A tryptophan stands out on the target surface considered here, in a site that mixes aromatic and aliphatic side chains with charged ones. The target is an ArpU family phage transcriptional regulator from Clostridium, and the binder is a helical miniprotein of 63 residues.

Target sequence: MGISREEYKILKSKAERELKNYPYYLISLETPGLGSATRWDLVYEKSNCPSSKVESEAIDNDYRRRVIHAIEYVIDRLDNSSKKIIETSYFREDITREEVQEELKIDRNRYYRLKKNSLEKFILALAYI

Starting binder: SQRLRYIFYAAARMFIRARTPEQLRLIKYFLEHDPALQRVFMAEFGGGLSLDEFFDREIRRAQ

That tryptophan, the target's W40, meets both of the binder's first two helices. Helix 1 also lies across the target's Y24, I27 and F91, while helix 2 reaches its T31 and L34. Each variant makes one edit to the best design so far, called the parent. The structures and binding effects, however plausible, are computed predictions and not measurements.

## Y9D

Is the binder worse than its parent after Y9D? Yes, it is predicted to bind worse. In helix 1, the binder's Y9 rests against the target's F91 and R92. With aspartate there, the complex cannot be modelled reliably. A short carboxylate probably cannot replace the broad ring that covers those two side chains.

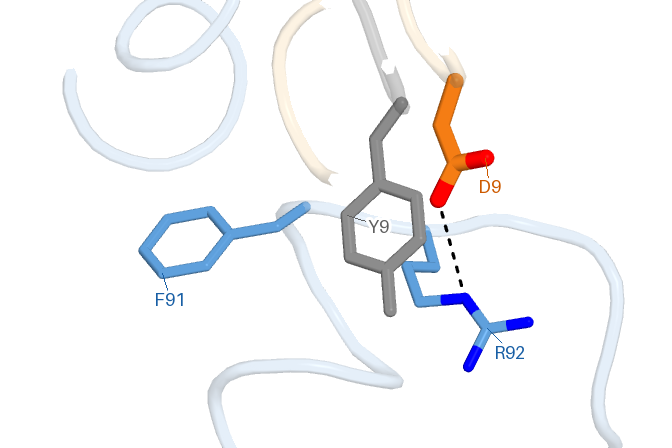
Y9D beside target F91 and R92, with the old side chain gray, the new one orange and target residues blue. Throughout, dashed lines are the polar contacts of just the one model drawn; the text goes by what most predictions agree on, which may be fewer bonds.

## A18Y

Is A18Y an upgrade? No, it is a predicted downgrade. The binder's A18, in the loop after helix 1, only grazes the target's W40. Tyrosine might seem a good partner for tryptophan, but the variant has no convincing bound arrangement. Perhaps this turn lacks room for a ring.

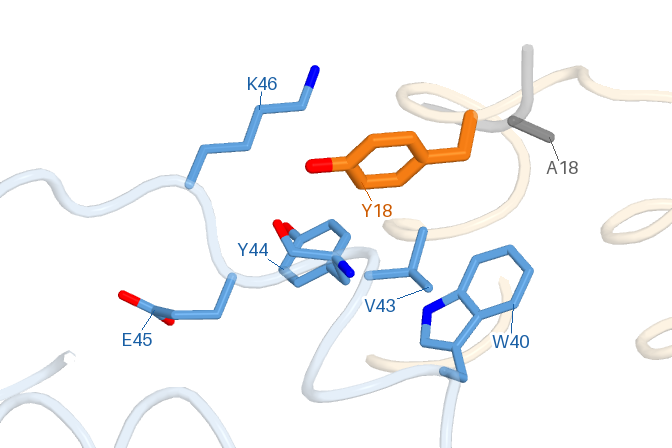
A18Y laid onto the parent's pose, near target W40, V43 and Y44.

## I16R

Is the I16R variant a stronger binder than the parent? Yes, it is modelled as stronger. The binder's I16, late in helix 1, has no lasting partner, whereas arginine reaches the target's D94 and forms a salt bridge. That pairing plausibly explains the gain, although other contacts shift too: the binder's Q23 moves from target W40 to V43, and the binder's I27 leaves W40. This variant becomes the parent.

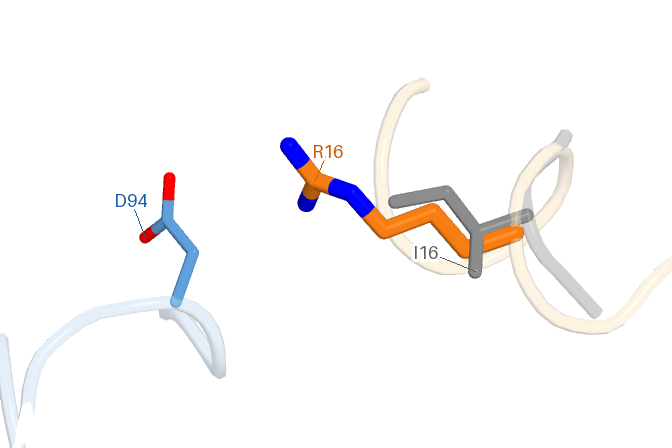
I16R beside target D94.

## Y9E

Does Y9E raise affinity? No, it lowers the predicted affinity. Glutamate reaches farther than aspartate, yet again no dependable complex emerges. Both acids remove the ring that lies against the target's F91 and R92, suggesting that a negative charge near that arginine is a poor trade for aromatic packing.

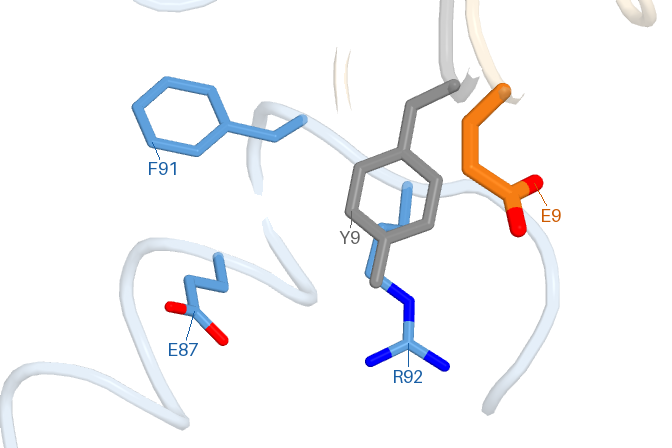
Y9E with target E87, F91 and R92.

## R13P

With R13P, would the binder hold the target more firmly? No, far less firmly, by prediction. The binder's R13 hydrogen bonds to the target backbone at K20, Y90 and F91, leans on target Y24 and pairs with E93. Proline can donate none of those bonds and likely distorts helix 1 as well. The variant cannot be placed with confidence.

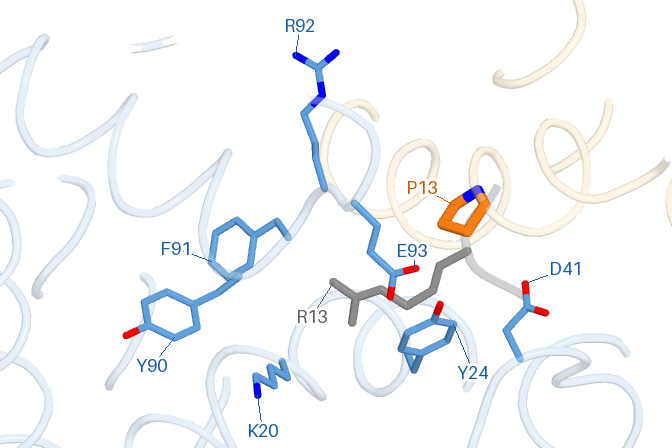
R13P among target K20, Y24, Y90, F91 and E93.

## I27K

Would I27K make the binder a stronger or a weaker candidate? Far weaker, the prediction says. The binder's I27, in helix 2, has no persistent target contact in this parent, so lost contacts do not explain why the variant finds no clear binding position. Isoleucine may support the binder's own fold in a way that charged lysine cannot.

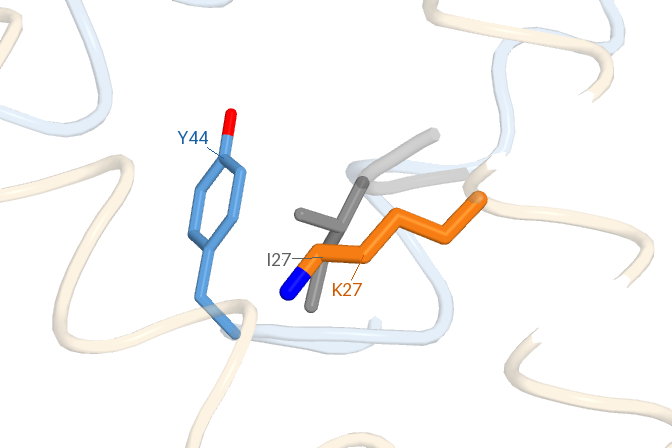
The binder's I27K edit near target Y44.

## E22Q

Does E22Q leave the binder worse off? No, it is expected to bind about the same. Neither glutamate nor glutamine at this helix 2 position engages the target consistently, so the charge appears to matter little. The binder's L26 loses its contact with target R39 at no evident cost, and the parent is retained.

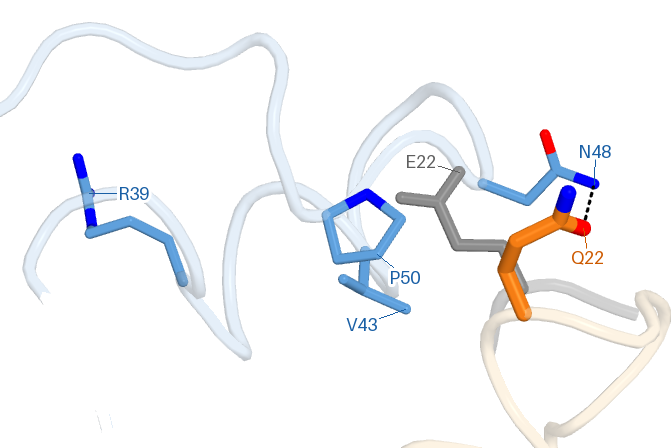
E22Q with target R39, V43, N48 and P50.

## Q2E

Is Q2E a step up? No, the computed result is a step down. At the start of helix 1, the binder's Q2 hydrogen bonds to the target's K83. Glutamate makes that a salt bridge, but also brings negative charge close to the target's D76 and E87. Repulsion from those neighbours probably outweighs the new attraction.

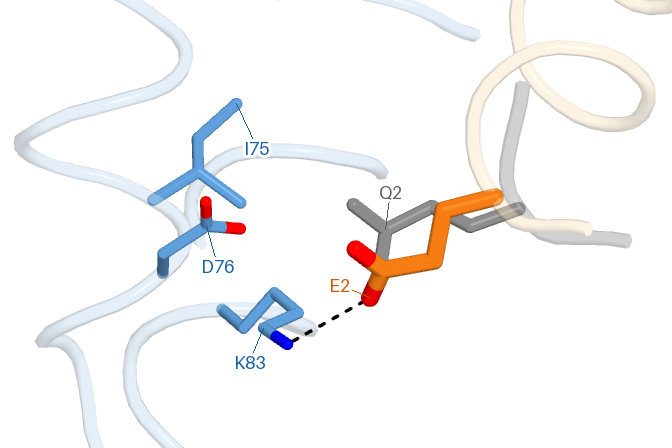
Q2E near target I75, D76 and K83.

## A10V

Is the A10V variant stronger than the parent? No, it is predicted to be weaker. The binder's A10, midway along helix 1, nestles against the target's P23, Y24 and I27. With valine, no trustworthy fit is found. Its branched side chain may crowd a space suited to a methyl group, and it also favors helices less than alanine does.

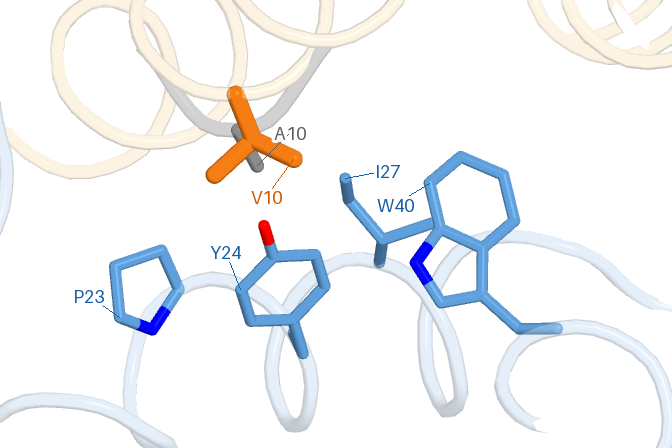
A10V among target P23, Y24, I27 and W40.

## I7K

Is I7K a gain-of-affinity edit? Yes, predicted affinity improves. In helix 1, lysine lies against the target's L26 and I27 just as isoleucine does. Its hydrocarbon stem can preserve that packing while its charged tip may suit the target's nearby E30. The contacts alone do not explain the gain, since none is added and the binder's R3 and R16 lose salt bridges to target E30 and D94. I7K joins I16R in the parent.

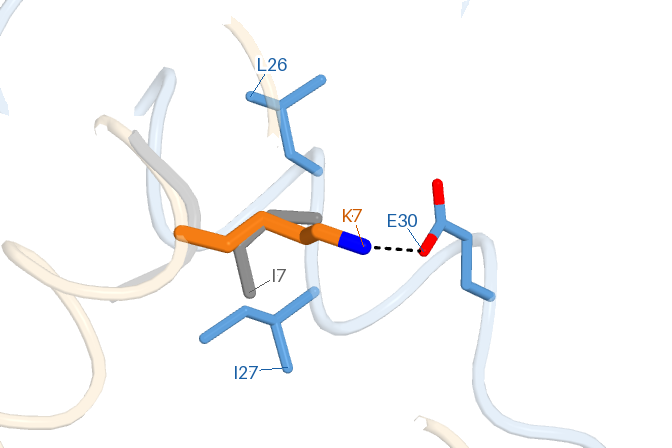
I7K beside target L26, I27 and E30.

## R13N

Would the binder grip more firmly with R13N? Yes, far more firmly, as modelled. In this parent, the binder's R13 hydrogen bonds to target Y24 and the Y90 backbone, and forms a salt bridge with E93. Asparagine gives up the charge, keeps the Y24 bond and bonds to the target backbone at F91 and E93.

Meanwhile, the binder's R16 regains target D94, and its R17 settles against target Y44. A compact amide may let this end of helix 1 seat better against the target's loop. R13N is carried forward.

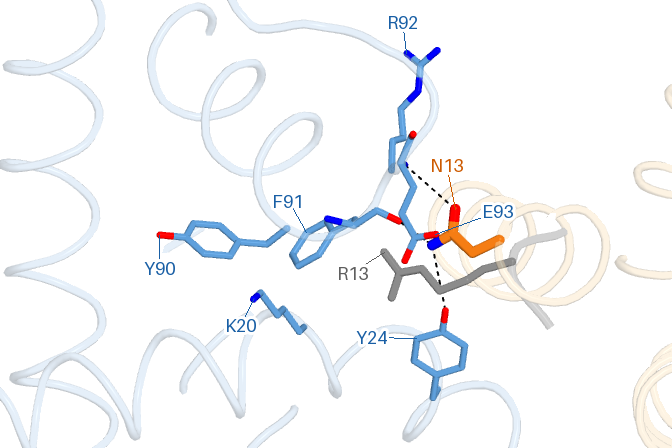
R13N with target Y24, Y90, F91 and E93.

## N13K

Would the N13K variant be a stronger or a weaker candidate? Weaker, it seems from the prediction. Lysine restores a salt bridge to the target's E93 but forfeits asparagine's hydrogen bonds to target Y24 and the loop backbone. Together with the arginine result, this suggests that well-placed hydrogen bonds count for more here than positive charge. The parent keeps N13.

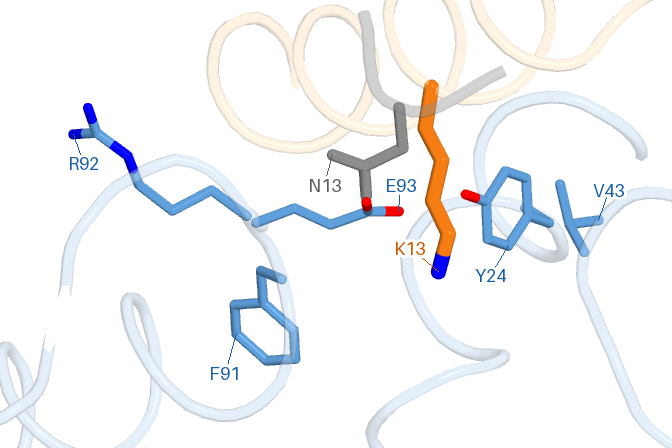
N13K near target Y24, F91 and E93.

## R3Q

Is the binder any worse after R3Q? No, its modelled binding is about the same. The binder's R3, early in helix 1, touches target L26 and forms a salt bridge with E72. Glutamine keeps both partners, now hydrogen bonding to E72, so the positive charge looks dispensable. The edit is not carried forward.

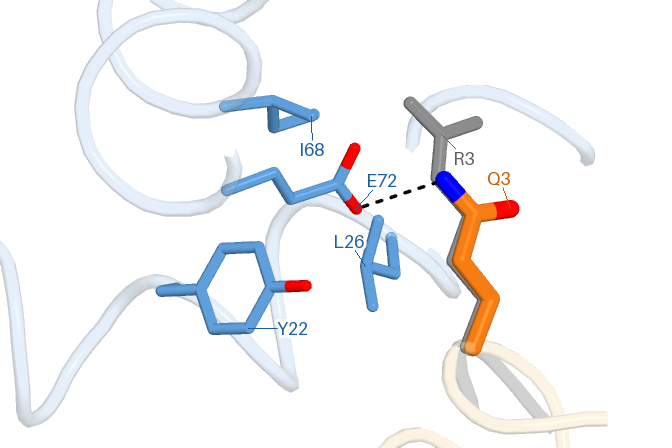
R3Q with target Y22, L26, I68 and E72.

## R3E

Is R3E an upgrade? No, more of a sidegrade in predicted binding. Glutamate loses arginine's contacts with the target's L26 and E72 and sits near the like-charged target E30. New packing elsewhere, including binder Y6 against target L26, may compensate, or position 3 may simply contribute little. R3 stays.

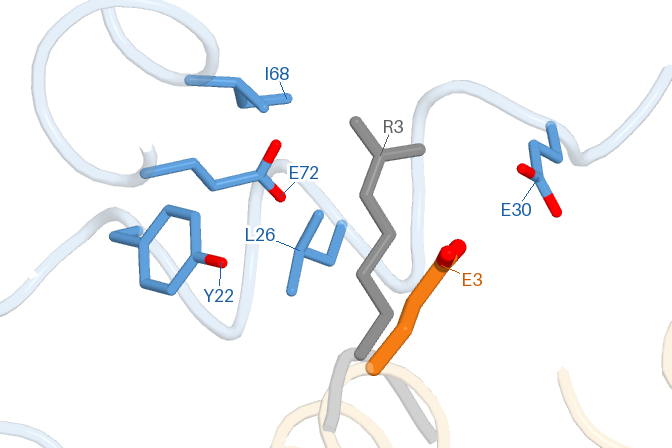
R3E near target L26, E30 and E72.

## Y6Q

Does the Y6Q variant bind more strongly than the parent? No, it is computed to be far weaker. The binder's Y6, in helix 1, fits against target Y22, E87 and F91 and hydrogen bonds to E87. Glutamine still touches both target rings but loses E87, and the binder's Q2 loses its bonds to target D76 and K83. Tyrosine's broad face and hydroxyl probably anchor this end of the helix together.

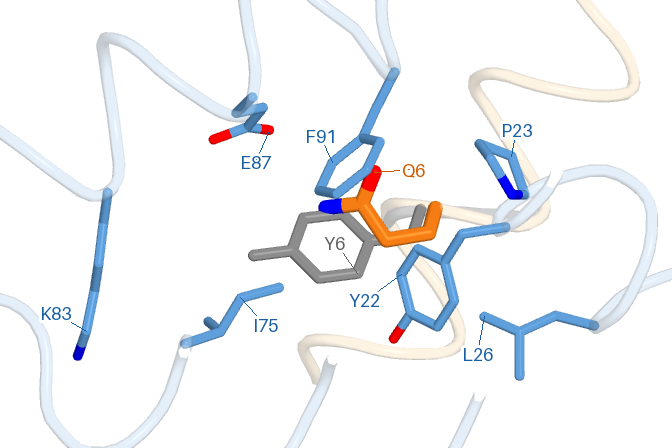
Y6Q among target Y22, L26, K83, E87 and F91.

## F30Q

Does F30Q bring a gain in affinity? No, predicted affinity is essentially unchanged. In helix 2, the binder's F30 covers target I27, T31 and T38. Glutamine keeps the first of these, meets target W40 and hydrogen bonds to the backbone of target A37, while the binder's Y29 loses contacts with target T31 and P32. Gains and losses apparently balance, and the parent keeps F30.

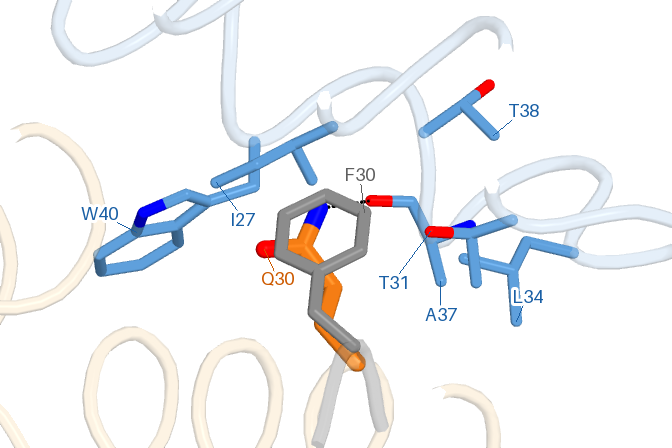
F30Q with target I27, T31, A37, T38 and W40.

## A11M

Given A11M, would the binder hold on more firmly? No, it is expected to hold about as firmly as before. The binder's A11, in helix 1, just brushes target I27. Methionine makes fuller contact, but the binder's L37 loses its own contact with that residue, so one hydrophobic partner may merely replace another. The parent is unchanged.

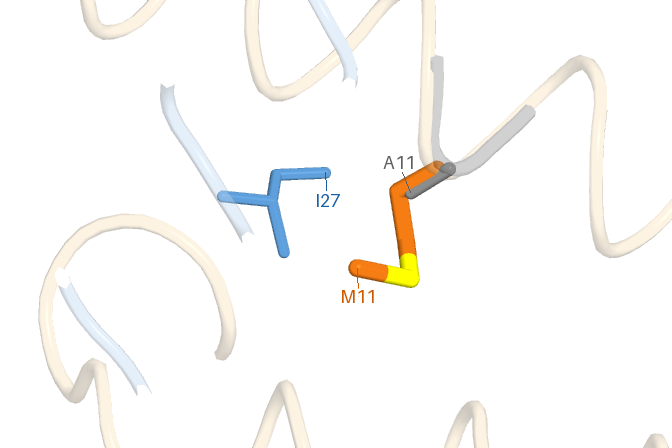
A11M beside target I27.

## What the target wants

The best design carries I7K, R13N and I16R, and is predicted to bind far better than the starting binder.

Its sequence: SQRLRYKFYAAANMFRRARTPEQLRLIKYFLEHDPALQRVFMAEFGGGLSLDEFFDREIRRAQ

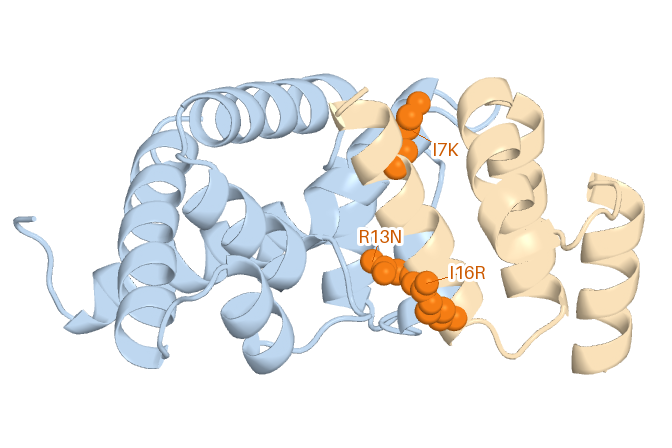
The whole final complex, with the target pale blue, the binder pale orange and the side chains changed by I7K, R13N and I16R as orange spheres.

The predictions favor an interface carried mainly by the binder's helix 1. They favor tyrosines at positions 6 and 9 around the target's F91, and a small alanine at position 10 against target P23 and Y24. At position 13 they prefer asparagine, whose short amide bonds to target Y24 and the nearby loop backbone. Long, positive side chains suit positions 7 and 16, which pair with target E30 and D94 in the final model. Binder positions 3, 11, 22 and 30 tolerate the edits tried, without predicted benefit.

The same predictions argue against acids at binder positions 2 and 9, glutamine at 6, added bulk at 10 and 18, and proline or lysine at 13. They also favor keeping isoleucine at binder position 27, even without a steady target contact. A new salt bridge is not enough on this surface when it comes with repelling neighbours or displaces well-placed hydrogen bonds.